The target is a DUF302 domain-containing protein from Rhodobacterales. Its binding site is an acidic surface of helix and adjoining loops, with an exposed phenylalanine.

Target sequence: MKKLLAMLALAAGPALAEEVVTYDTDQSFDDVTFGLESAIIDAGLVIDHVSHTGDMLERTRADVGSDVVIFDHADIYSFCSAQLSREVMEADPMNVMFCPYDIFVMVRHDAPEVTTIGFRAYPEGEMQKIHDLLDGLARTAIGLD

Starting antibody Fv: VH: QVQLQESGPGLVKPSETLSLTCTVSGFSIKDDYWHWVRQAPGKGLEWLGVINGYGSTRYNTPFTSRLTISVDTSKNQFSLKLSSVTAADTAVYYCARHTRGDEWHWGQGTLVTVSS VL: EIVLTQSPDFQSVTPKEKVTITCRASQSISSYLHWYQQKPDQSPKLLIKHASTLLSGIPSRFSGSGSGTDFTLTINSLEAEDAATYYCQQNQRSPKTFGQGTKLEIK

Binder residues carry HC (heavy chain) or LC (light chain), and all others belong to the target. Numbering is sequential along each chain and follows no antibody scheme. Every structure and binding outcome here is computed, not measured. Each round modifies the parent, the best design so far.

## Round 1

HC G53 has no steady target contact, while HC S56 rests against F34. If the parent acquires HC G53->S + HC S56->L, which way does binding move?

Prediction: Downward, most likely. The variant has no reliable pose, so contacts cannot explain the loss. The starting design remains the parent.

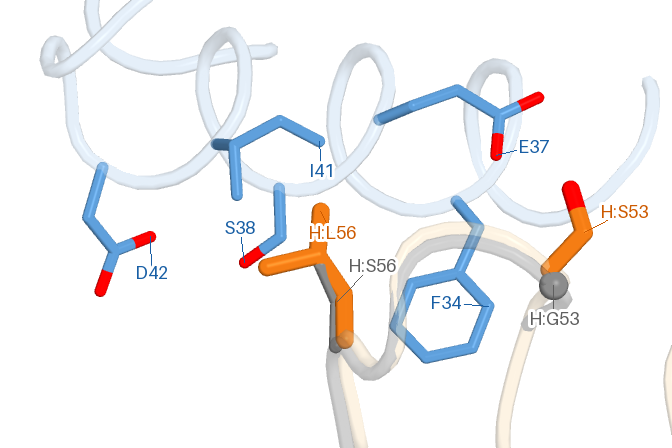
HC G53->S + HC S56->L is overlaid on the parent's pose near F34, E37 and S38, with old side chains gray, new ones orange and target residues blue. The close-ups each come from a single predicted structure, whose polar contacts are dashed; the text follows the consensus of the predictions, so the two can differ.

## Round 2

HC S56 touches F34, and LC R93 forms a salt bridge with D26 and lies against Q27. Is HC S56->G + LC R93->K predicted to strengthen or weaken binding?

Prediction: It is expected to weaken it. Lysine preserves the charge, but without a trustworthy pose the cause stays open.

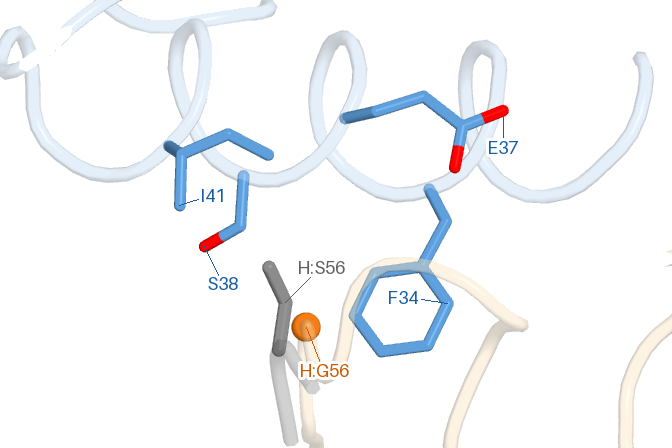
HC S56->G is overlaid on the parent's pose near F34 and S38.

## Round 3

HC Y33 touches D30, F34 and E37, hydrogen bonding to E37 and the F34 backbone. The LC S94 backbone bonds to D31. Does the HC Y33->F + LC S94->T variant hold the target more tightly?

Prediction: Seemingly yes, by a wide margin, and it becomes the parent. HC F33 packs against D31 and F34, and LC T94 hydrogen bonds to D30 through backbone and side chain. HC S56 gains a bond to S38, HC R58 a salt bridge with E37, and HC R100 a bond to the A141 backbone. Shedding the tyrosine hydroxyl may let the interface settle differently, though neither replacement can be credited alone.

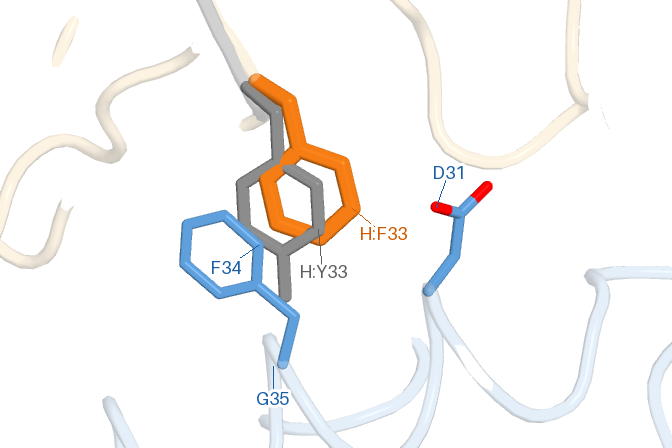
HC Y33->F appears beside D31 and F34, with the old binder overlaid on the new pose.

## Round 4

HC S56 touches F34 and bonds to S38, while HC R100 reaches Q27, A141, I142 and G143. Does HC S56->V + HC R100->N leave predicted affinity intact?

Prediction: No, computed affinity drops. The valine touches F34, S38 and I41, but the asparagine only grazes Q27, probably being too short to span arginine's patch.

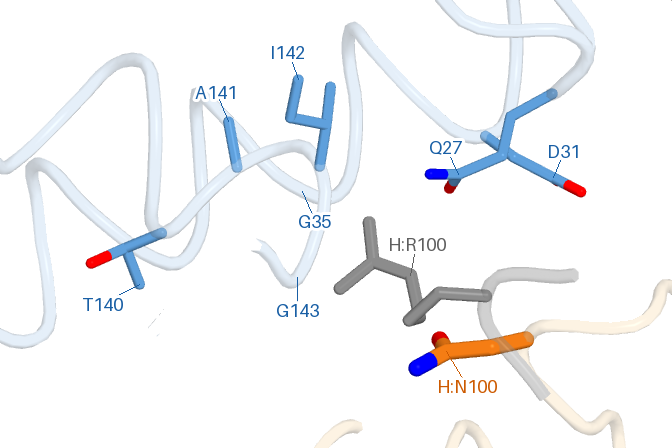
HC R100->N is shown with Q27, A141, I142 and G143.

## Round 5

LC Y32 lies against Q27 and S28 and bonds to the backbones of D26, Q27 and E113. LC R93 touches D30. In the model, does LC Y32->N + LC R93->N tighten or loosen the complex?

Prediction: It loosens the complex. Both asparagines merely brush the target, and HC D102 sits near the similarly charged D26. Lost packing and hydrogen bonds are the likely cost.

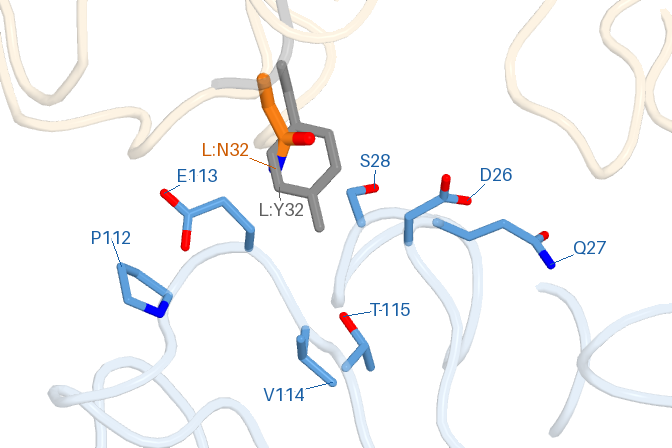
LC Y32->N is shown with D26, Q27, S28 and E113.

## Round 6

HC R100 bonds to Q27 and the A141 backbone, and LC S30 to the P112 backbone. Is the HC R100->Y + LC S30->Y variant a stronger predicted binder than the parent, or a weaker one?

Prediction: Neither; it is about equivalent, and the parent stays. HC Y100 preserves packing against Q27, I142 and G143, while LC Y30 bonds to D72 and touches P112 and E113. These contacts may offset the lost hydrogen bonds.

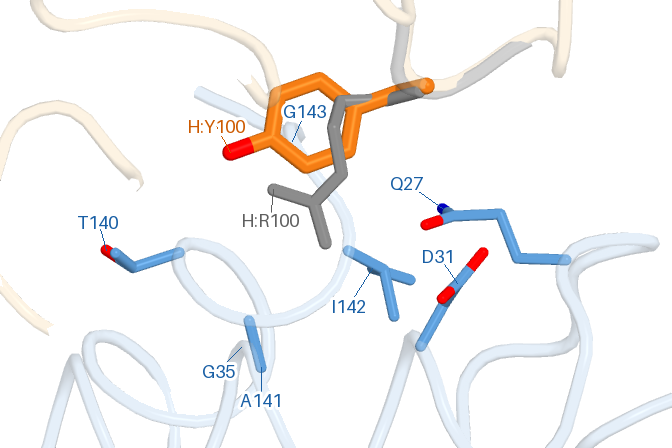
HC R100->Y appears beside Q27, I142 and G143.

## Round 7

HC R100 lies across Q27, I142 and G143, whereas the framework residue LC K49 makes no lasting contact. Supposing the parent acquires HC R100->Y + LC K49->V, where does binding go?

Prediction: Probably nowhere, so neither replacement is kept. The valine stays off the target and tyrosine again covers arginine's patch, suggesting that reach matters more than charge there.

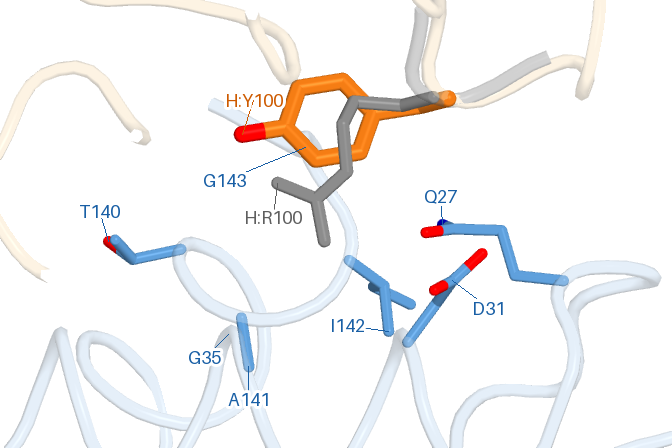
HC R100->Y is shown with Q27, A141 and I142.

## Round 8

HC F33 packs against D31 and F34, and HC H98 grazes D31. Is HC F33->R + HC H98->E expected to strengthen or weaken binding?

Prediction: It is expected to weaken it greatly, and no dependable pose emerges. Removing a ring beside F34 and adding an acid near D31 are both plausible causes.

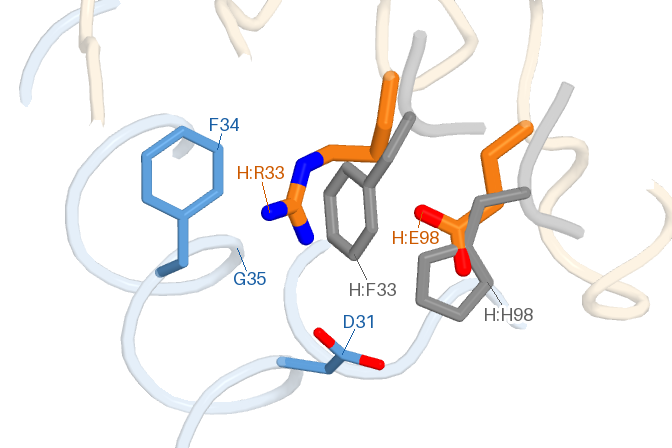
HC F33->R + HC H98->E is shown with D31, F34 and G35.

## Round 9

HC F33 rests on D31 and F34, while LC S31 touches and bonds to E113. Does the HC F33->Y + LC S31->K variant grip the target more tightly?

Prediction: Seemingly not; its modelled grip loosens sharply. The pose shifts, with HC Y33 bonding to T33 and LC K31 to the D26 backbone. HC V50 leaves F34, and HC N52 loses its bond to S38. Either replacement could drive this rearrangement.

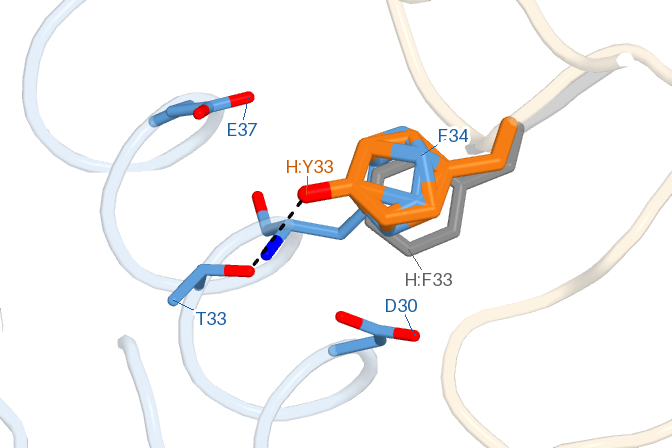
HC F33->Y appears near D30, T33 and F34, with the old binder overlaid on the new pose.

## Round 10

HC H98 lightly contacts D31, and LC R93 lies against D30. Does predicted affinity survive HC H98->Y + LC R93->P intact?

Prediction: No, it drops steeply. Proline may distort LC CDR3, or tyrosine may crowd the interface, but the pose is too uncertain to tell.

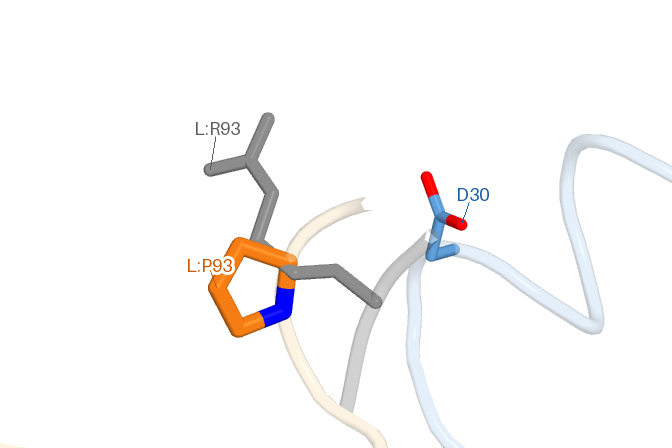
LC R93->P is overlaid on the parent's pose beside D30.

## Round 11

LC R93 touches D30, to which LC T94 hydrogen bonds. Does LC R93->Y + LC T94->P tighten or loosen the modelled complex?

Prediction: It loosens it greatly. The tyrosine lies against H73, the proline touches D30 without bonding, and LC Q92 loses its backbone bond to S28. Proline has neither a backbone NH nor a hydroxyl to offer the aspartate, which likely contributes.

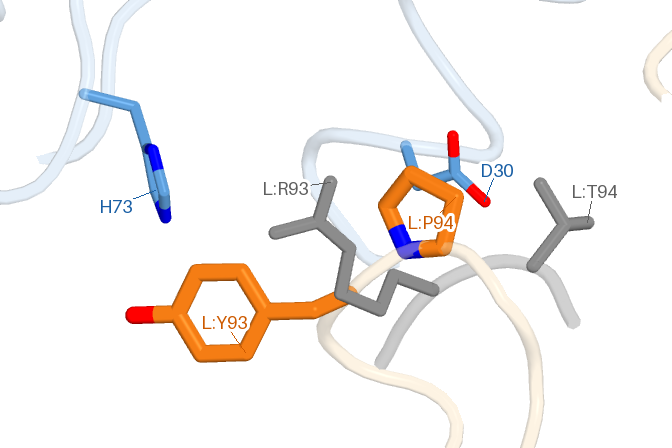
LC R93->Y + LC T94->P is shown with D30 and H73.

## Round 12

HC N52 touches F34 and bonds to S38, while LC Y32 covers Q27 and S28 and bonds to nearby target backbone. Does HC N52->P + LC Y32->R make a stronger or a weaker predicted binder?

Prediction: A far weaker one. Proline still touches F34 and arginine keeps the backbone bonds, but the pose shifts and neither HC P52 nor HC S56 bonds to S38. A disturbed HC CDR2 and lost packing against Q27 may both matter.

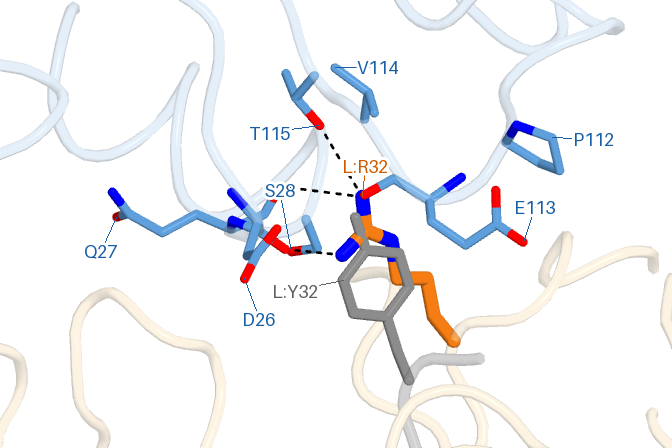
LC Y32->R appears beside D26, Q27, S28 and E113.

## Round 13

HC Y54 touches D42, and HC R58 lies against F34 with salt bridges to D30 and E37. If the parent takes on HC Y54->P + HC R58->K, which way does binding move?

Prediction: Upward, most likely, and this variant becomes the parent. Proline still touches D42, and lysine keeps the F34 contact and the D30 bridge but not the E37 one. The contacts do not explain the gain; proline might stiffen the loop in a useful shape.

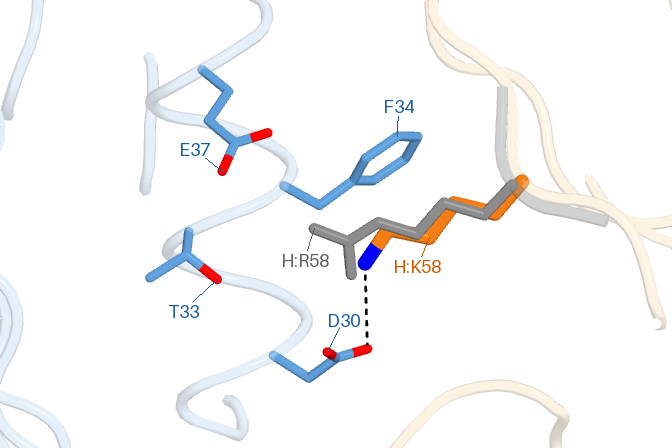
HC R58->K is shown with D30, F34 and E37.

## Round 14

HC F33 contacts D31 and F34. LC Y32 covers Q27 and S28 and bonds to the D26 and Q27 backbones. Is HC F33->Y + LC Y32->N predicted to strengthen or weaken binding?

Prediction: To weaken it. HC Y33 keeps the packing and adds a bond to the D31 backbone, but LC N32 only skims S28, and LC H50 leaves D26. As in round 5, losing the LC tyrosine is a likely cost.

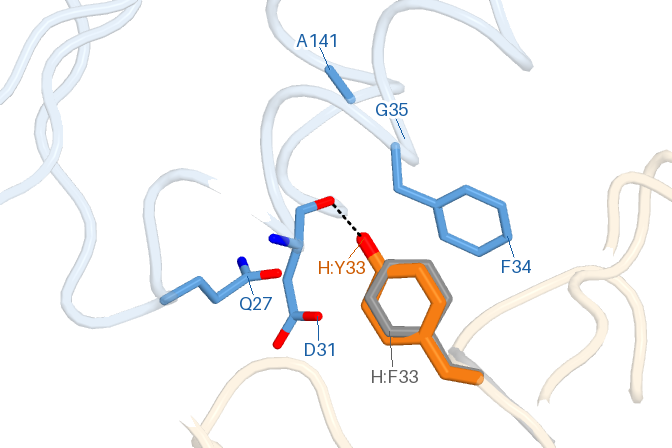
HC F33->Y appears beside D31, F34 and G35.

## Round 15

LC Y32 engages D26, Q27 and S28, while LC N91 just reaches S28 and D31. Does the LC Y32->S + LC N91->Y variant hold on more tightly?

Prediction: Seemingly not; its computed grip is far looser. LC Y91 touches S28 and bonds to it through its backbone, but LC S32 scarcely reaches S28 and LC S31 loses E113. The new ring apparently cannot stand in for the old one.

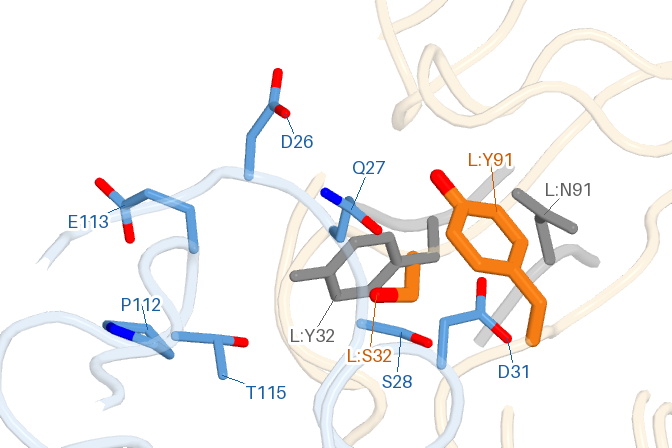
LC Y32->S + LC N91->Y is shown with Q27, S28, D31 and E113.

## Round 16

HC S56 touches F34 and bonds to S38, and LC S31 bonds to E113. Does HC S56->P + LC S31->N leave modelled affinity intact?

Prediction: Yes, it is about unchanged, and the parent stays. Proline packs against F34 and S38, and asparagine against E113. The lost hydrogen bonds may be dispensable, or offset by new contacts such as HC F33 with G35.

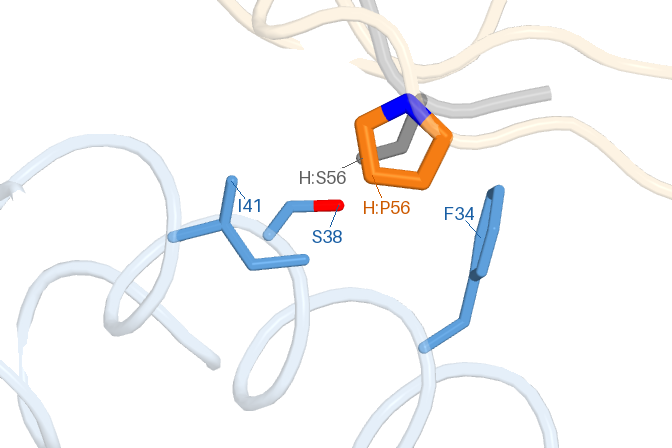
HC S56->P appears beside F34, S38 and I41.

## What does this target want from a binder?

The best design overall carries HC Y33->F + LC S94->T from round 3 and HC Y54->P + HC R58->K from round 13, and is predicted to bind far better than the start.

Its sequence: VH: QVQLQESGPGLVKPSETLSLTCTVSGFSIKDDFWHWVRQAPGKGLEWLGVINGPGSTKYNTPFTSRLTISVDTSKNQFSLKLSSVTAADTAVYYCARHTRGDEWHWGQGTLVTVSS VL: EIVLTQSPDFQSVTPKEKVTITCRASQSISSYLHWYQQKPDQSPKLLIKHASTLLSGIPSRFSGSGSGTDFTLTINSLEAEDAATYYCQQNQRTPKTFGQGTKLEIK

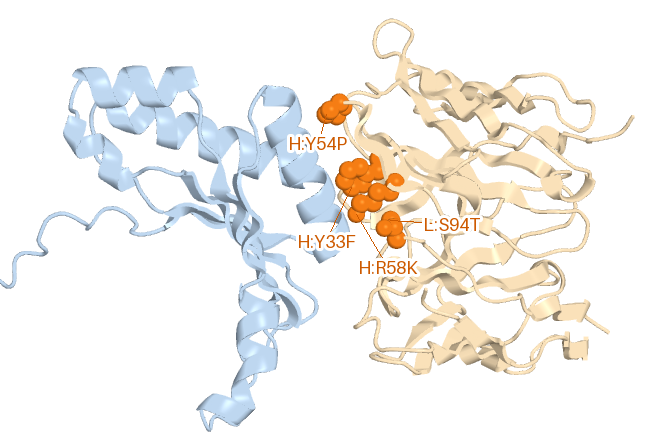
The whole final complex shows the target in pale blue, the binder in pale orange and the replaced side chains as orange spheres.

The predictions favor surrounding F34 with a nonpolar ring at HC 33, supported by HC V50, HC N52, HC S56 and HC K58. They favor meeting the target's acids with positive charges and hydrogen bond donors: HC K58 and LC T94 at D30, and LC K96 at D31. Tyrosine at LC 32 suits the loop from D26 to S28, and HC 100 appears to need a long side chain, arginine or tyrosine, to cover Q27 and G143.

Replacements come in pairs throughout, so individual preferences remain inferences. The predictions disfavor variants that remove LC Y32, shorten HC R100, or put tyrosine or arginine at HC 33. Proline depends on its position: it is accommodated at HC 54 and HC 56, but accompanies large predicted losses at HC 52, LC 93 and LC 94.